# Mutating a minibinder against a CdiA tRNA nuclease domain

The target is a bacterial tRNA nuclease CdiA C-terminal domain-containing protein.

Target sequence: MSKKYEVVVKTDLIDSPHDHEMTAAVILAHHFKTNVIFLRPERKKTPDIEANGTKWEVKSPKGDGRKTIDNNLRTARKQSHNIVIDLRRAKLHQKKAEARIRYYLASGPHDIKRLKIITKARKIIDIL

Starting binder sequence: DEKLMSVDEAREIMKKVRDGEMSADEARKIFNEYDNYILVPTLDKDGNIVILELYRVDDDEDEDPVLISKLDLSLLQ

Modelled complex:
Amino acid sequence: MSKKYEVVVKTDLIDSPHDHEMTAAVILAHHFKTNVIFLRPERKKTPDIEANGTKWEVKSPKGDGRKTIDNNLRTARKQSHNIVIDLRRAKLHQKKAEARIRYYLASGPHDIKRLKIITKARKIIDIL
Amino acid sequence: DEKLMSVDEAREIMKKVRDGEMSADEARKIFNEYDNYILVPTLDKDGNIVILELYRVDDDEDEDPVLISKLDLSLLQ
């Protein structure tokens, strides 16, 4: 029973994924045992990746404030209903970031269908 | 029943690709059988592999995937 999962980059060389985007995709592919494809950008509204037939926007906040979480979710919603928040680079403590994400989702109407978190321990949490 | 490859063996495979002794597609097939590596091809608009990156992964560690090797195959022609 062979592994048949890989990460594939289809972007232009100018738009190559950053290191943290590449490692996020590898973590996702490995965790879900599914292909992850970086999509070639067509317009500003192209989601970052496709995994298992679903298109996802990946955000990797670096800040330490609640506005960082809110701003990343607000901008990600413009690109996809399916969002990955990669907390590996966030200065905010993971439990606080998780709580802020859950608060954001509970505080008002939103069109997010799926939300996953990559934790600082490189695990995946399903929020939605 | 994980199937694992040593880092030394993984590096030798990538060296063979660099030196033209093995194709990128052959390397993809080999690494796809092992649970501790993910090979990442970058494709141009025609579907040709122009970059090949090898990441080592470990489910039991709280560490990022580690880039072991990166080849620019467009420079080897």

Every structure and binding outcome described here comes from computation, and nothing has been measured.

## Design 1

Three binder mutations, Tyr34 to Trp, Thr42 to Ile and Glu63 to Gln, are together predicted to be strongly deleterious. Originally, Thr42 in the first strand rests against target Val9, while the two loop residues graze target Lys3 and Arg122. The mutant cannot be placed reliably, so its contacts offer no explanation.

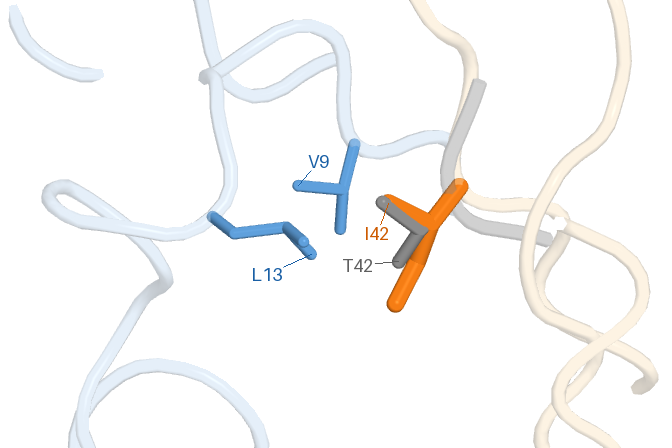
Thr42 to Ile near target Val9 and Leu13, with the old side chain gray, the new one orange and target residues blue. The close-ups each come from a single predicted structure, whose polar contacts are dashed; the text goes by what most predictions agree on, which may be fewer bonds.

## Design 2

Val57 to Thr, in a binder loop, comes out far behind in the prediction. Valine lies against target His30, and threonine replaces one of its methyl groups with a hydroxyl. This may weaken a nonpolar contact in the starting design, but no dependable complex emerges to show it.

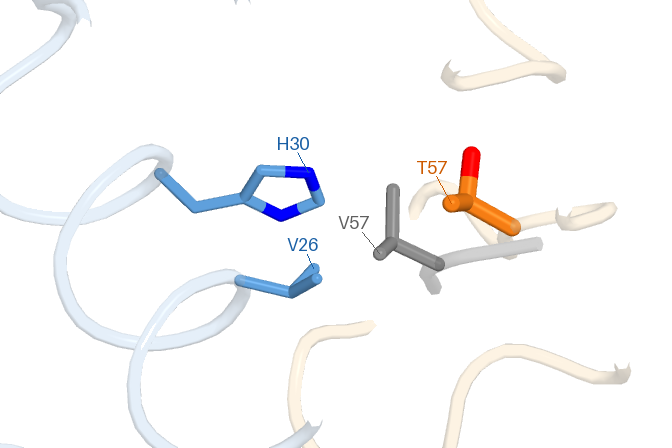
Val57 to Thr beside target Val26 and His30.

## Design 3

Combining Val57 to His, Asp62 to Met and Glu63 to Asp puts the binder far behind in the prediction. The original loop residues meet target His30, Ala121 and, marginally, Arg122. With the mutant's placement uncertain, no single mutation can be blamed.

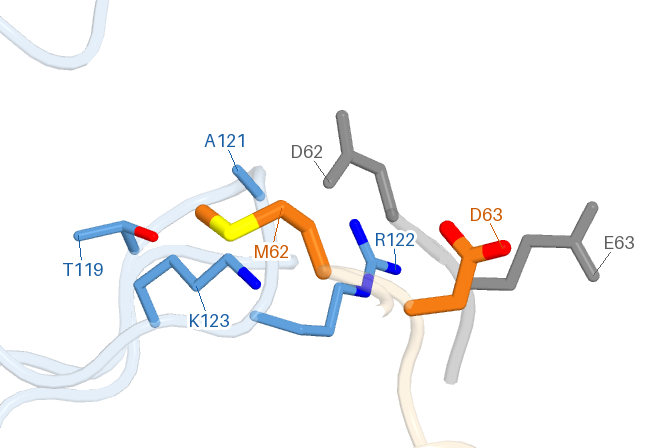
Asp62 to Met and Glu63 to Asp, overlaid on the earlier pose near target Ala121, Arg122 and Lys123.

## Design 4

Glu33 to Leu, Leu43 to Arg and Tyr55 to Leu are predicted to be highly deleterious as a set. The binder docks differently. Its Arg43 forms a salt bridge with target Glu6, replacing leucine's contacts with target Val8 and Lys10. In the second strand, position 55 leaves target Met22 and Val26, while position 33 loses a faint contact with target Ser2. The new charge pair apparently cannot offset the lost packing.

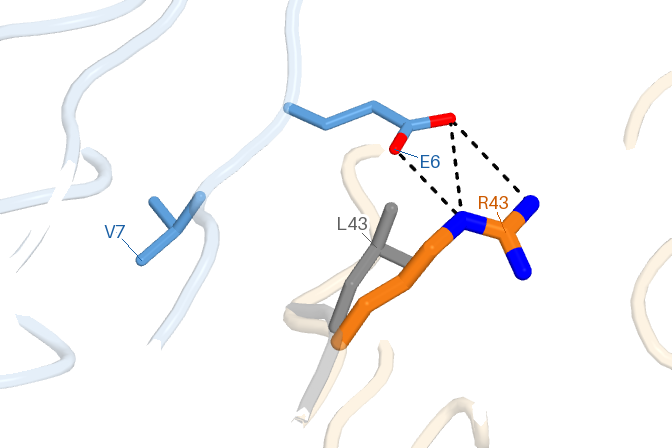
Leu43 to Arg near target Glu6 and Val7, with the old binder overlaid on the new pose.

## Design 5

Leu39 to Phe, Leu43 to Lys and Val50 to Ala are jointly predicted to be neutral. Binder Phe39 gains a backbone hydrogen bond to target Val7, and Ala50 settles against target Leu13. Lys43 keeps the contacts with target Val8 and Val9 but loses target Lys10. Gains and losses may cancel, and the starting sequence remains the working design.

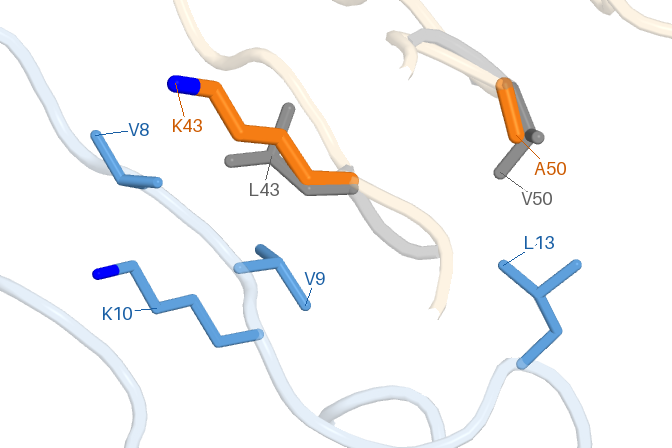
Leu43 to Lys and Val50 to Ala, with target Val8, Val9, Lys10 and Leu13.

## Design 6

With Tyr55 to Lys alone, the binder falls far behind in the prediction. Tyrosine covers target Met22 and Val26, whereas lysine pairs with target Asp19. The binder shifts, separating its Ile38 from target Val26 and His30, and its Val40 from target Val7. A broad ring probably suits this nonpolar helix face better than a flexible, charged chain.

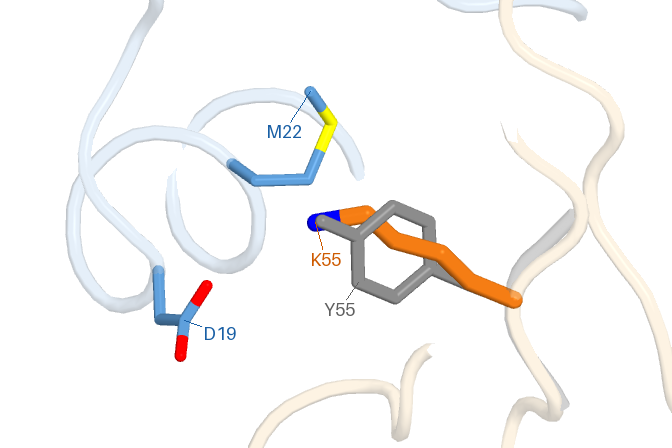
Tyr55 to Lys near target Asp19 and Met22, with the old binder overlaid on the new pose.

## Design 7

Ile38 to Val, Asp59 to His and Asp64 to Val are predicted to be deleterious. In a different docking arrangement, binder position 38 exchanges target Val7, Val26 and His30 for target Lys95 and Lys96. The loop loses Asp59's hydrogen bond to target His30 and Asp64's salt bridges to target Arg88 and Arg122. Any of these lost contacts may help orient the binder.

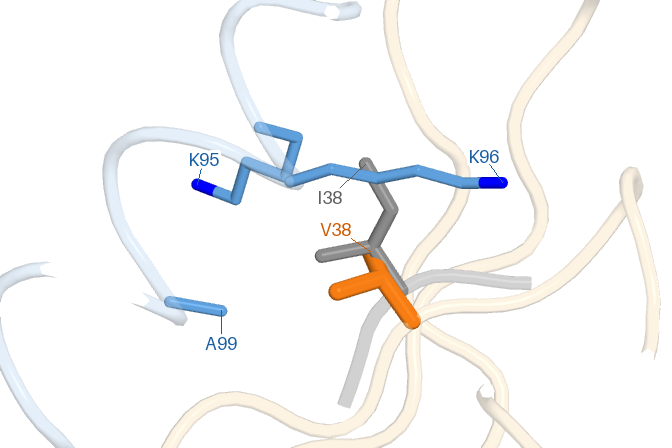
Ile38 to Val near target Lys95, Lys96 and Ala99, with the old binder overlaid on the new pose.

## Design 8

The design carrying Asn32 to Arg, Thr42 to Gln and Asp62 to Glu comes out far behind in the prediction. Beforehand, Asn32 in the binder's second helix shares a backbone hydrogen bond with target Lys3, and the others touch target Val9 and Ala121. All three side chains grow, but without a trustworthy complex, crowding is only a guess.

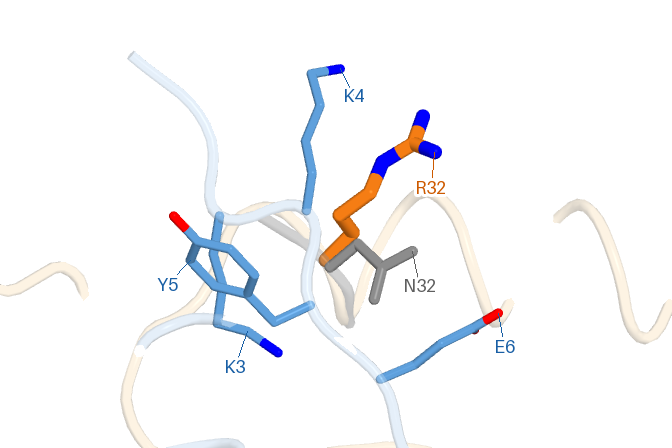
Asn32 to Arg, overlaid on the earlier pose beside target Lys3 through Glu6.

## Design 9

Val50 to Lys is predicted to be neutral and is not retained. Either side chain at this second-strand position only brushes target Leu13, suggesting a peripheral site with room for a charge.

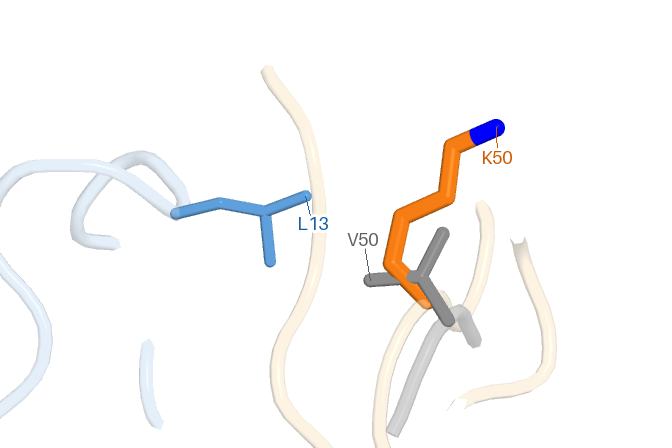
Val50 to Lys beside target Leu13.

## Design 10

Asp19 to Asn, Asn32 to Leu and Ile38 to Leu leave the binder far behind in the prediction. Its position 19 makes no lasting contact either way, and Leu32 trades the backbone bond to target Lys3 for packing against target Lys4 and Glu6. Leu38 retains target Val7 but loses target Val26 and His30, as do other binder residues. Loosening from this target helix plausibly outweighs a new salt bridge between binder Asp35 and target Lys4.

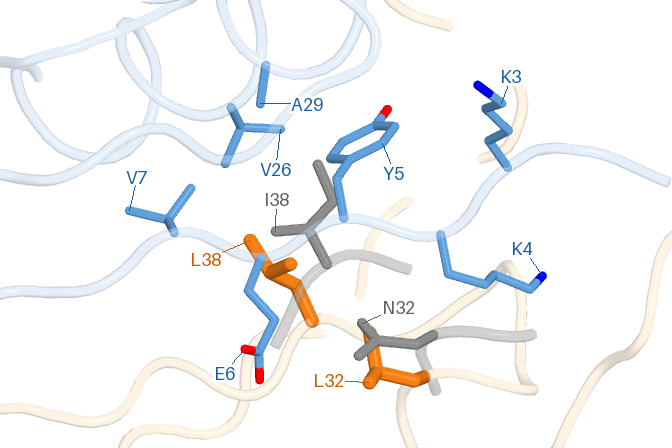
Ile38 to Leu and Asn32 to Leu, with target Lys3 through Val7, Val26 and Ala29.

## Design 11

Together, Asn32 to Ser, Val57 to Glu and Glu63 to Arg are predicted to be severely deleterious. The original residues contact target Lys3, His30 and, lightly, Arg122. Binder Arg63 could repel that arginine, but the modelled complex is too uncertain to establish a cause.

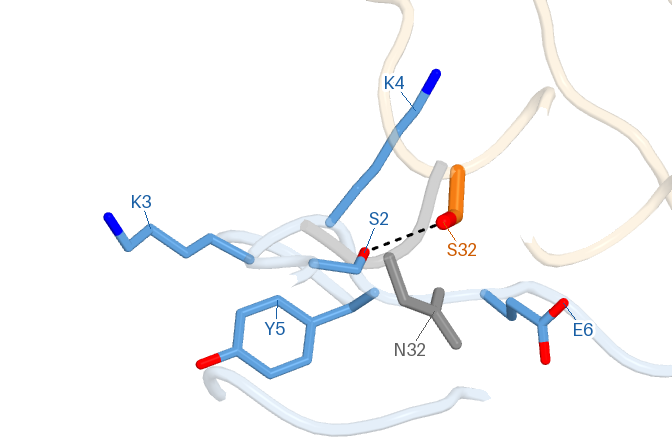
Asn32 to Ser beside target Ser2 through Glu6.

## Design 12

Tyr37 to Trp, Val57 to Thr and Asp62 to Lys come out behind in the prediction. The backbone hydrogen bond at binder position 37 moves from target Lys3 to Lys4, and position 62 exchanges contact with target Ala121 for a backbone hydrogen bond to target Arg122. Binder positions 38, 57 and 59 all stop packing against target His30, a loss that binder Glu61's new contact there may not repay.

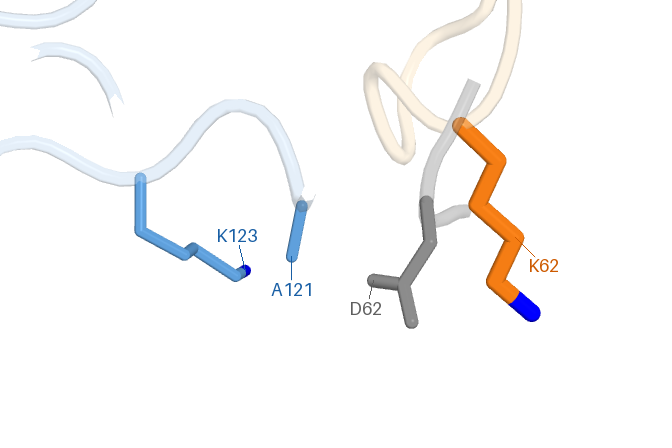
Asp62 to Lys near target Ala121 and Lys123.

## Design 13

Pro41 to Val, Glu53 to Arg and Val57 to Thr are predicted to be beneficial, and all three enter the working design. Unlike proline, valine has a backbone NH to donate. Binder Val41 keeps its bond to target Val9 and adds one to target Val7, whose backbone also pairs with binder Leu39. Arg53 lies against target Met22, which glutamate only skims.

Better strand pairing may outweigh the packing lost at binder Ile38, Val40 and Leu43, although no mutation's share is isolated. Thr57, strongly deleterious alone in the prediction, is accommodated here and just reaches target Val26.

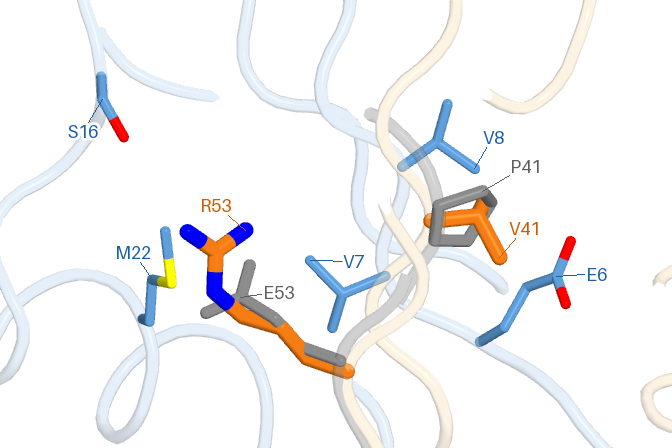
Pro41 to Val and Glu53 to Arg, with target Val7, Val8 and Met22.

## Design 14

Arg28 to Tyr, Thr42 to Leu and Leu43 to Asn fall far behind the new working design in the prediction. Binder Tyr28 reduces a salt bridge with target Glu6 to a hydrogen bond. Leu42 gains target Leu13, but Asn43 loses both the packing against target Val8 and the backbone bond to target Val9. The binder shifts and its Leu39 unpairs from target Val7, suggesting that the strand pairing frays.

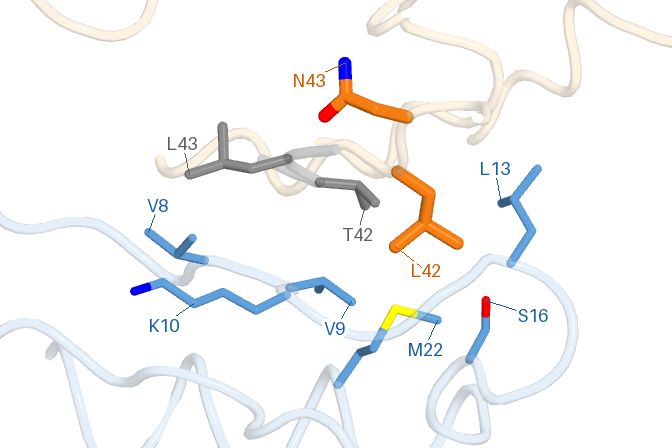
Thr42 to Leu and Leu43 to Asn, with target Val8, Val9, Lys10 and Leu13.

## Design 15

Leu43 to Phe comes out level in the prediction and is not carried forward. Phenylalanine preserves the contacts with target Val8 and Val9 and adds a backbone bond to target Thr11, while binder Ile38 loses touch with target Glu6. The site appears to accept a larger nonpolar group without rewarding it.

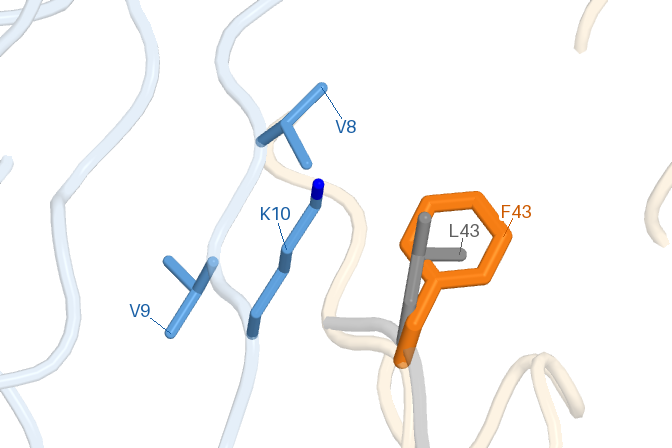
Leu43 to Phe beside target Val8, Val9 and Lys10.

## Design 16

A strongly deleterious effect is predicted for Leu39 to Met, Val40 to Glu and Arg53 to His. In the working design, the first two positions engage target Val7 and the third meets target Met22. Burying a carboxylate against valine is likely to be costly, but there is no reliable mutant complex to confirm this.

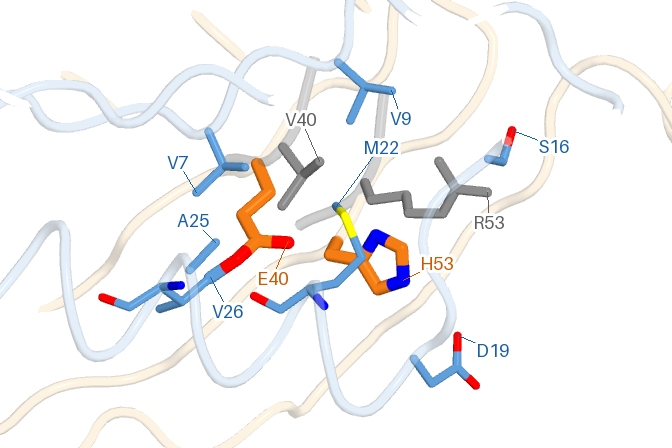
Val40 to Glu and Arg53 to His, with target Val7, Val9, Asp19 and Met22.

## Design 17

Leu39 to Ala comes out ahead in the prediction and joins the working design. The backbone bond to target Val7 persists, and binder Asn32 gains a hydrogen bond to target Glu6. Trimming the leucine may give these polar groups room to meet.

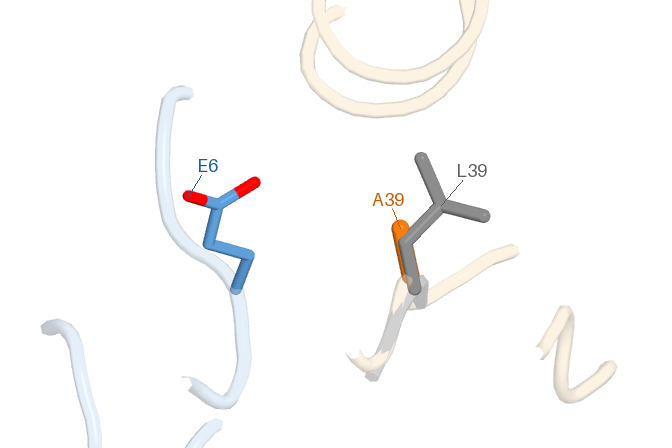
Leu39 to Ala beside target Glu6.

## What the target wants from a binder

Design 17 is the best overall, far ahead of the start in the prediction. It carries Leu39 to Ala, Pro41 to Val, Glu53 to Arg and Val57 to Thr.

Final binder sequence: DEKLMSVDEAREIMKKVRDGEMSADEARKIFNEYDNYIAVVTLDKDGNIVILRLYRTDDDEDEDPVLISKLDLSLLQ

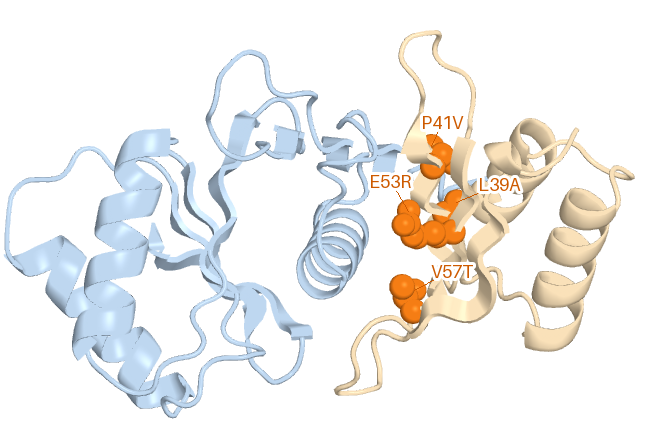
The final complex, with the target pale blue, the binder pale orange and side chains that differ from the start as orange spheres.

The predictions favor a binder strand whose positions 39, 41 and 43 pair with the backbone of target Val7 and Val9. Alanine suits position 39, and valine supplies a backbone donor at 41. Position 43 accepts leucine, phenylalanine or, in one combination, lysine, all of which keep contact with target Val8.

Beside the strand, they favor nonpolar packing: binder Ile38 against target Val26 and His30, Val40 against target Val7, Tyr55 against target Val26, and the long Arg53 chain against target Met22. Polar contacts complete the modelled interface, linking binder Arg28 and Asn32 to target Glu6, Asp59 to target His30, and Asp64 to target Arg88 and Arg122.

The predictions disfavor trading the ring at binder position 55 for a charge. Combined mutations also argue, less directly, against reshaping Ile38, charging position 40, placing a short polar residue at 43 or removing the loop aspartates. Mutations at position 57 call for caution, since their predicted outcome depends on the accompanying changes.